Side-chain changes in a minibinder against an N-acetyltransferase domain

A lone tryptophan sits on a helix beside the first strand of the target, an N-acetyltransferase domain-containing protein. The starting 86-residue minibinder touched this tryptophan and paired its own first strand with the target's. All structures and binding outcomes described here were predicted by computer, not measured.

Target sequence: MTELTFRDALPADIPTMLMLSHAGDPRGSDTPPLDPASLEDPRYRAAFDAITADPNHRLIVAERSGEVVGTLQISILPGLPRFGMSRGLLENVHIRADQRGNGLGSAMVLWAIERCREAGCGIVQLTSNKVRLDAHRFYRKLGFEPSHEGFKLML

Starting binder: GSNPNATTLVLIEEKTFPIPGTDEEVTAQAYQNKKDKSFLFFVMSEVEEDKKEDLKGKIKDFALDVLAKLGLKLTEKDEYQIKAML

Predicted structure:
Amino acid sequence: MTELTFRDALPADIPTMLMLSHAGDPRGSDTPPLDPASLEDPRYRAAFDAITADPNHRLIVAERSGEVVGTLQISILPGLPRFGMSRGLLENVHIRADQRGNGLGSAMVLWAIERCREAGCGIVQLTSNKVRLDAHRFYRKLGFEPSHEGFKLML
Amino acid sequence: GSNPNATTLVLIEEKTFPIPGTDEEVTAQAYQNKKDKSFLFFVMSEVEEDKKEDLKGKIKDFALDVLAKLGLKLTEKDEYQIKAML
């Protein structure tokens, strides 16, 4: 029986979520090799706990036939303008390489958009690395508009 | 189990189409949410842009056929989801 499940991540999912993020690193072949020992760094569990303790943030995994094959983070951002309109923010959207191009990514992001709508969000936003042209086409197909610039300052 | 924050969809139907001019196939799938009975449709294969227009019609017909077999009608939400699959 083939099932597709979207659910909140559990602490046991942390290594898989980190491996998915590593495989999707925009540096490509310049990405340092993954050190398996780093997956057990207690700072990841502390970050997981901090995120999941806040009801405005959700760490999500997509399971297909019992395997975690995708992940993202959903954040609900309260806002004052536009009569207090909330905004959804999607971050760290990753699909396992053997599942790319099969529609799983679309299903996961559409699911996340619906969760934002149920939470009362008036928009959903994200940022994508400018060098990821296939990611840009993916989000535009889903109705996202690249109407703004993202600025990053390393601290 | 029955996690109220989880969504589980079960595959209820799939159909495979050849991709014109290749040895590859595309598979369209229909999943049903067991809790609220809503549907999710998606395609299992990456398709080159110049082949997508022909396949869009076939995949849309697949989705409409699944809905019709179950006595269901296409909603605006379903149309948005189907459009977004390609």

Each design was made from the best binder so far, called the reference, and compared with it.

Design 1. Binder leucine 9 was changed to methionine, leucine 40 to phenylalanine and valine 43 to proline. Leu9 had paired with target Leu4 and touched Phe6, Leu40 had met Ala107, and Val43 had grazed Asn102 and Gly103. This variant was predicted to bind about as tightly as the reference, which was retained. Met9 added packing against target Leu4, Phe40 reached Leu110, and Pro43 rested on Gly103 and Ser106, so extra contact brought no clear benefit.

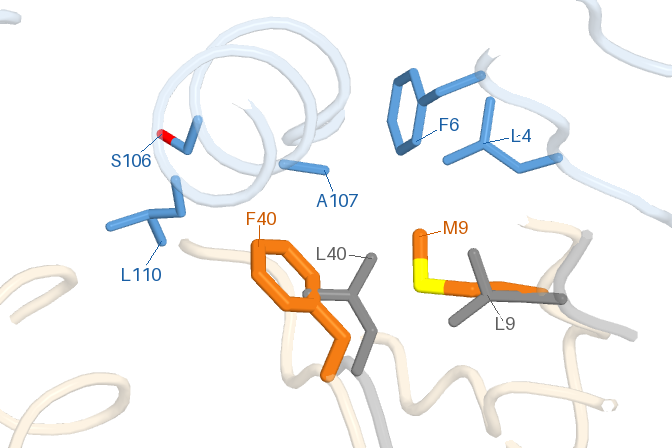
Leucine 9 to methionine and leucine 40 to phenylalanine, with old side chains gray, new ones orange, and target Leu4, Phe6, Ala107 and Leu110 blue. Only one of the repeated predictions is pictured each time, with dashes for its possible hydrogen bonds; only those that persist from model to model count as bonds in the text.

Design 2. Binder valine 43, in the third strand and just within reach of target Asn102 and Gly103, was changed to tyrosine. Computed binding came out equivalent, and the reference stood. Tyr43 lay against target Gly103, which, lacking a side chain, perhaps offered the ring little to grip.

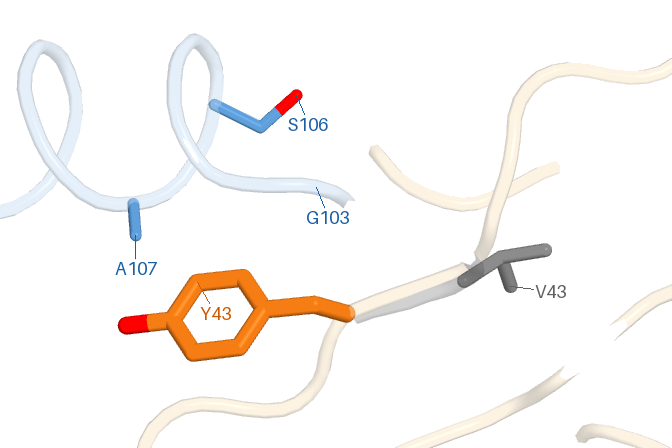
Valine 43 to tyrosine near target Gly103, Ser106 and Ala107, with the old binder laid onto the new pose.

Design 3. Binder glutamine 29 was changed to lysine, methionine 44 to alanine and glutamine 81 to asparagine. Gln29 had brushed target Arg64, Met44 had leaned on Asn102, and Gln81 had no lasting contact. Together the changes raised predicted affinity, and this design became the reference. The new residues only skimmed the target, but binder Val43 now met target Ala107 and binder Ala84 met Leu142, while contacts with target Met1, Leu4 and Arg58 were lost. The binder may have resettled against the helices, though no single change could be credited.

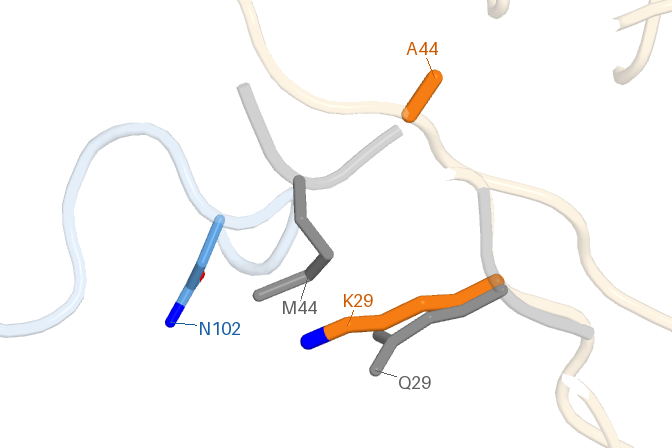
Methionine 44 to alanine and glutamine 29 to lysine near target Asn102, with the old binder laid onto the new pose.

Design 4. Binder glycine 1, which had no steady partner, was changed to valine, and alanine 6, which lay against target Arg7, to leucine. The prediction was that binding went down, and both changes were dropped. Val1 stayed free, Leu6 met target Thr5 instead of Arg7, and binder Phe39 reached Glu114. Leucine may have been too bulky for alanine's place, although it was not tested alone.

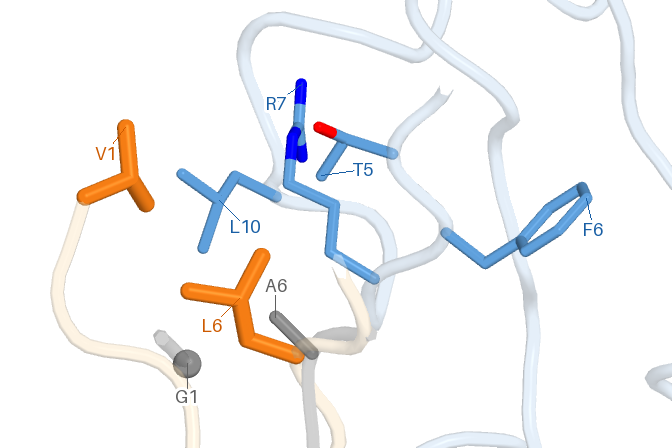
Alanine 6 to leucine and glycine 1 to valine, with target Thr5, Phe6 and Arg7.

Design 5. Binder threonine 8, which touched target Glu3 and hydrogen-bonded to Thr5, was changed to isoleucine. This variant's modelled binding was on par with that of the reference, and it was not adopted. Ile8 kept the Glu3 contact but had no hydroxyl for the bond. Renewed packing of binder Tyr31 against target Leu4 may have compensated.

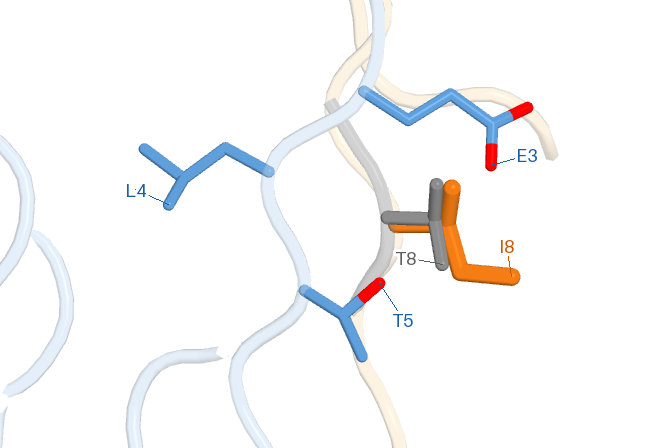
Threonine 8 to isoleucine beside target Glu3, Leu4 and Thr5.

Design 6. Binder lysine 77 was changed to methionine and leucine 86 to phenylalanine. Lys77, on the second helix, had formed a salt bridge with target Glu114, while Leu86 had grazed Lys141. Relative to the reference, the pair greatly weakened the predicted association and was discarded. The binder could not be placed reliably. Losing the charge opposite Glu114 was a plausible cause, but the phenylalanine could have contributed.

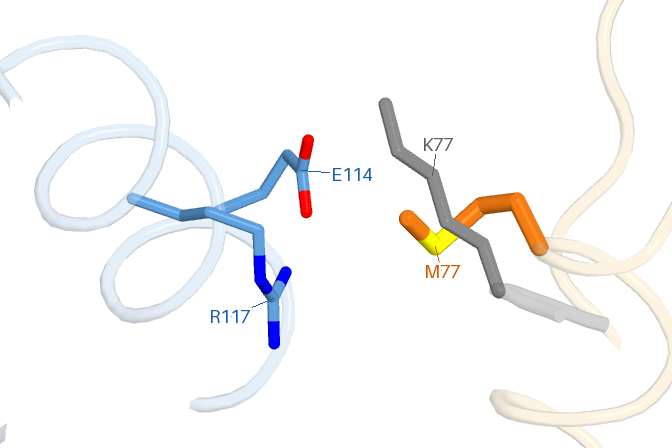
Lysine 77 to methionine, with target Glu114 and Arg117.

Design 7. Binder asparagine 3 was changed to leucine, leucine 9 to threonine and leucine 11 to phenylalanine. Asn3 had brushed target Asp8, and the leucines had made backbone hydrogen bonds to Leu4 and Thr2, with Leu9 also covering Phe6. This variant was predicted to bind far less tightly than the reference and was set aside. No dependable pose emerged. Threonine, smaller and more polar, may have served target Phe6 poorly, though its effect was not isolated.

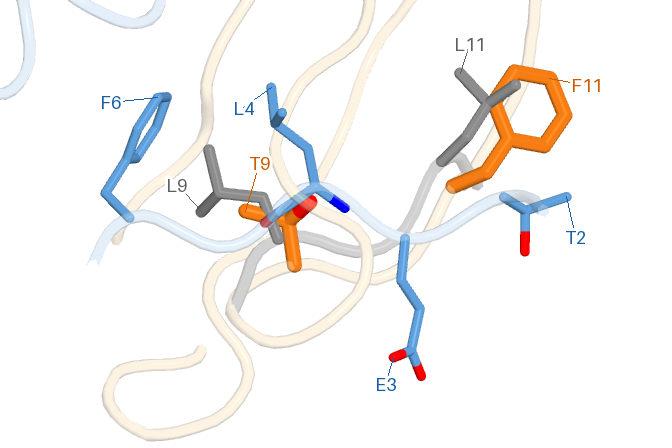
Leucine 9 to threonine and leucine 11 to phenylalanine, laid onto the earlier pose beside target Thr2, Leu4 and Phe6.

Design 8. Binder threonine 8 was changed to leucine, phenylalanine 41 to leucine and lysine 52 to methionine. Thr8 had contacted target Glu3 and Thr5, Phe41 had rested on Ala107 and Leu110, and Lys52 had sat near the similarly charged Lys141. Computed binding was far worse, so the reference stayed. The pose was too uncertain to read. Since position 8 had tolerated isoleucine, shorter reach at 41 was one suspect.

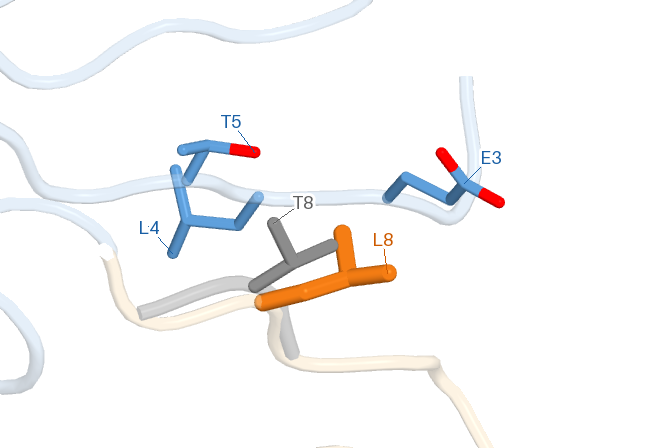
Threonine 8 to leucine beside target Glu3, Leu4 and Thr5.

Design 9. Binder leucine 9 was changed to methionine, lysine 34 to phenylalanine and glutamate 46 to leucine. Leu9 had met target Leu4 and Phe6, Lys34 had formed a salt bridge with Glu3, and Glu46 had lain against Gly101. The combination sharply lowered predicted affinity and was not kept. It gave no trustworthy pose. Met9 had been tolerated in design 1, so replacing the charged loop residues with hydrophobic ones seemed the likelier cause.

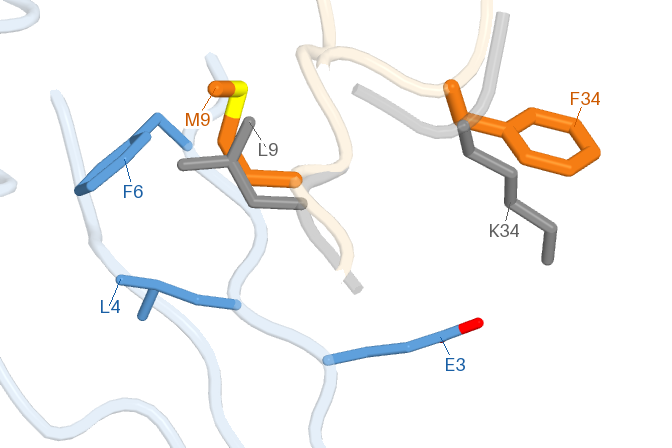
Leucine 9 to methionine and lysine 34 to phenylalanine, with target Glu3, Leu4 and Phe6.

Design 10. Binder aspartate 50, a loop residue without a stable target contact, was changed to glutamate. The computed verdict was that binding fell, and aspartate stayed. Glu50 found no partner either, but binder Leu40 and Phe42 took over contacts with target Ala107, Leu110 and Gly103 from Phe41 and Val43. This suggested a shifted third strand, although the contacts did not explain how glutamate would cause it.

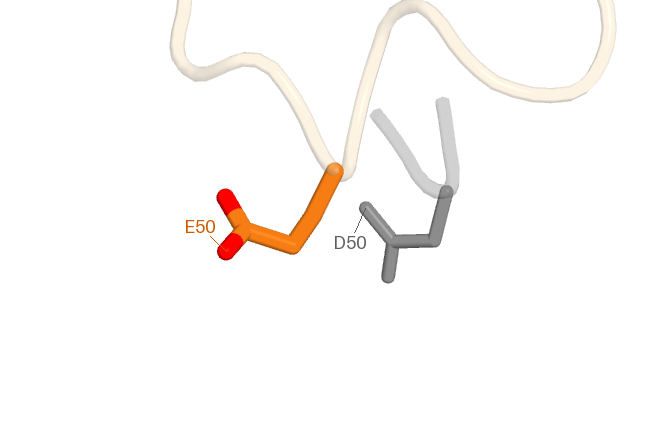
Aspartate 50 to glutamate, with no target residue near enough to draw.

Design 11. Binder leucine 11, which met target Thr2 through both packing and backbone pairing, was changed to isoleucine. The variant's expected binding matched that of the reference, which remained in place. Ile11 only grazed Thr2, suggesting that this end of the strand pairing contributed little.

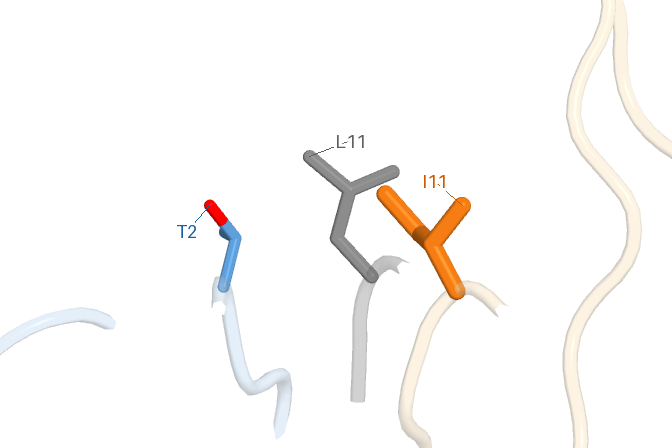
Leucine 11 to isoleucine beside target Thr2.

Design 12. Binder lysine 34 was changed to serine, valine 43 to arginine and alanine 84 to methionine. Lys34 had bridged to target Glu3, Val43 had sat on Gly103 and Ala107, and Ala84 had touched Leu142. Relative to the reference, these changes severely weakened the modelled association and were dropped. Without a reliable pose, the lost salt bridge and crowding by the longer side chains both remained possible explanations.

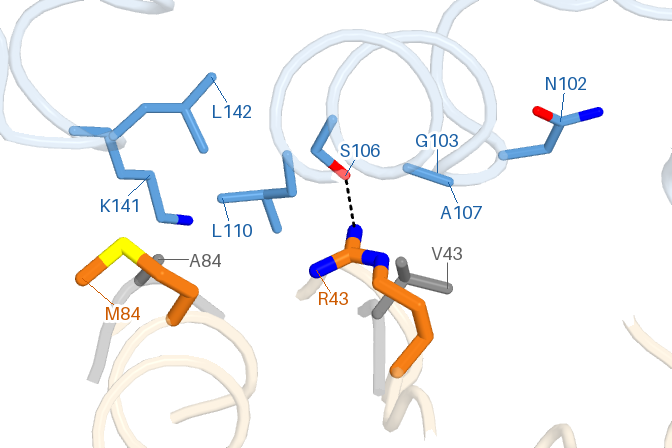
Valine 43 to arginine and alanine 84 to methionine, with target Gly103, Ala107 and Leu142.

Design 13. Binder phenylalanine 41, which rested on target Ala107 and Leu110, was changed to methionine. This variant was predicted to bind more tightly and became the reference. Met41 kept those contacts and also reached the target's tryptophan, Trp111. Its flexible chain probably followed the helix surface better than a rigid ring, even though binder Lys29 now lay near the positive charge of target Arg64.

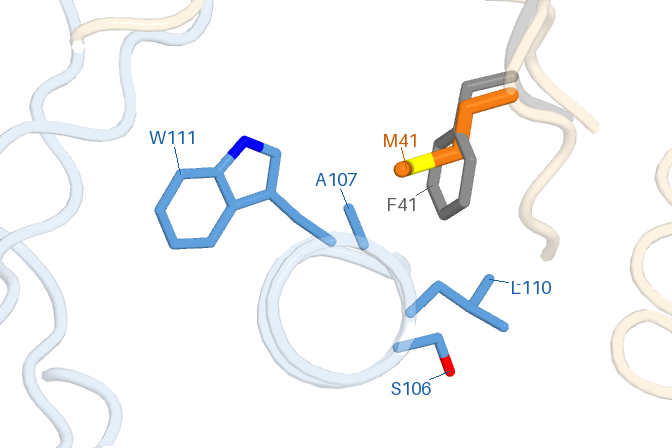
Phenylalanine 41 to methionine, with target Ala107, Leu110 and Trp111.

Design 14. Binder alanine 30, in the second strand, was changed to valine, and lysine 51, in a loop, to tyrosine. Neither had engaged the target steadily. The prediction was that binding went up, making this the reference. Val30 still had no partner and Tyr51 only brushed target Lys141, but binder Tyr31, Glu46 and Val47 gained hydrogen bonds to target Arg64, Gly101 and Arg137, respectively. Binder Glu46 left target Phe138, and binder Lys52 no longer sat near Lys141. The benefit seemed indirect, perhaps from a rearranged loop, and could not be assigned to either change.

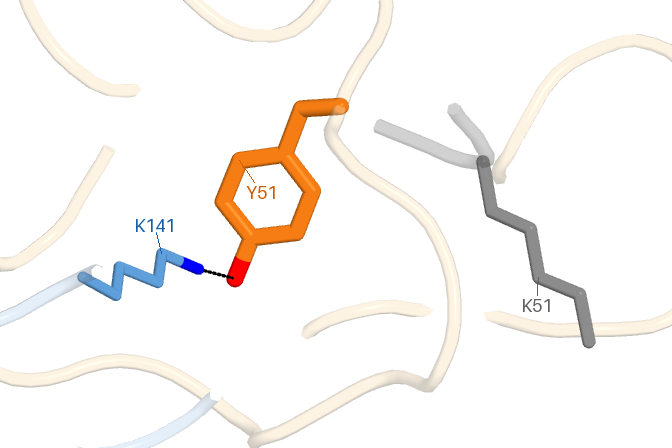
Lysine 51 to tyrosine near target Lys141, with the old binder laid onto the new pose.

Design 15. Binder alanine 6, against target Arg7, was changed to serine, and aspartate 61, a first-helix residue with no regular target contact, to alanine. This variant's modelled binding was far weaker than that of the reference, which was kept. Ser6 still touched Arg7, but binder Glu46 lost its hydrogen bonds to target Gly101, and binder Val43 left Ser106. Either change might have acted at a distance.

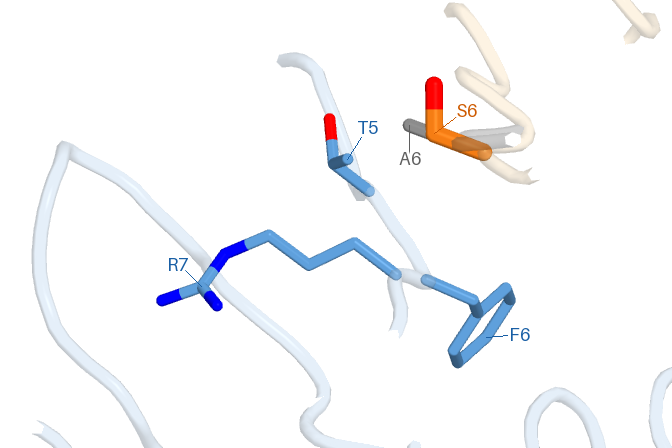
Alanine 6 to serine, with target Thr5, Phe6 and Arg7.

Design 16. Binder alanine 6, the neighbour of target Arg7, was changed to serine on its own. Relative to the reference, this greatly weakened the predicted association, and alanine stayed. The Arg7 contact survived, but binder Met41 left target Trp111, Val43 left Ala107, and Glu46 lost its backbone pairing with Gly101. Serine was therefore enough to account for design 15. Taken with the leucine result, this suggested that position 6 needed to be both small and nonpolar, though local contacts did not explain the distant losses.

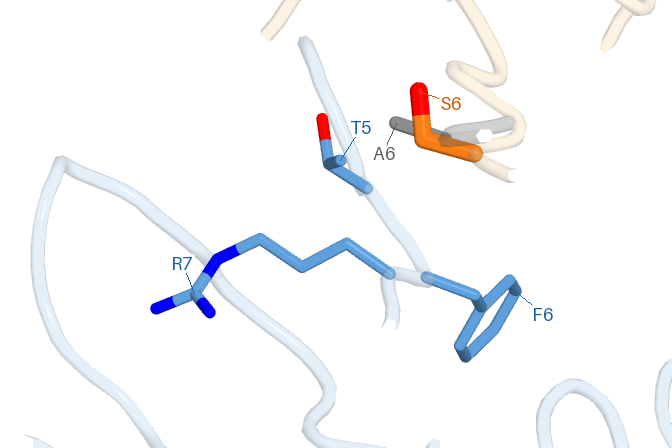
Alanine 6 to serine as a single change, beside target Thr5, Phe6 and Arg7.

Design 14 was the best overall, with a confidently modelled interface and far better predicted binding than the start. It carried glutamine 29 to lysine, alanine 30 to valine, phenylalanine 41 to methionine, methionine 44 to alanine, lysine 51 to tyrosine and glutamine 81 to asparagine.

Final binder: GSNPNATTLVLIEEKTFPIPGTDEEVTAKVYQNKKDKSFLMFVASEVEEDYKEDLKGKIKDFALDVLAKLGLKLTEKDEYNIKAML

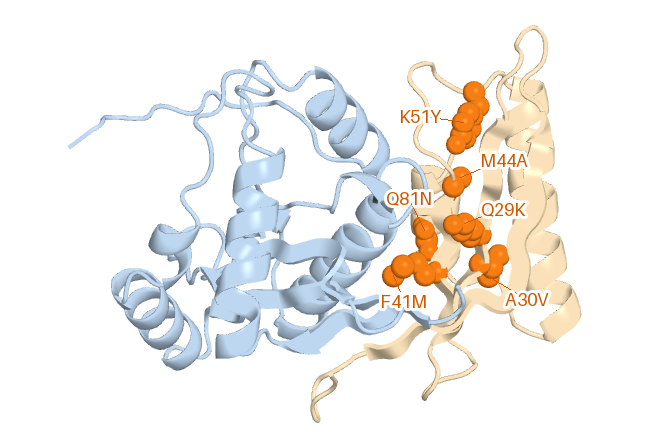
The whole final complex, with the target pale blue, the binder pale orange and side chains that differ from the start as orange spheres.

The predictions favored a binder that paired its backbone at Thr7 and Leu9 with target Phe6 and Leu4, preceded by a small, nonpolar Ala6. Against the target helix bearing Ala107, Leu110 and Trp111, they favored flexible, hydrophobic Met41, accompanied by compact Val43 and aromatic Tyr80, while small Ala84 met target Leu142. Polar contacts surrounded this patch in the best design. Binder Glu46 hydrogen-bonded to the target loop from Gly101 to Gly103, the backbone of binder residues 47 to 49 held Arg137, and binder Lys34, Asp50 and Lys77 formed salt bridges with target Glu3, Arg137 and Glu114, respectively.

Isoleucine at binder position 8 or 11 and tyrosine at 43 were tolerated without gain. The predictions disfavored serine at 6 and glutamate at 50, as well as the combinations that replaced Lys34, Glu46 or Lys77 with uncharged residues, although those replacements were never tested alone.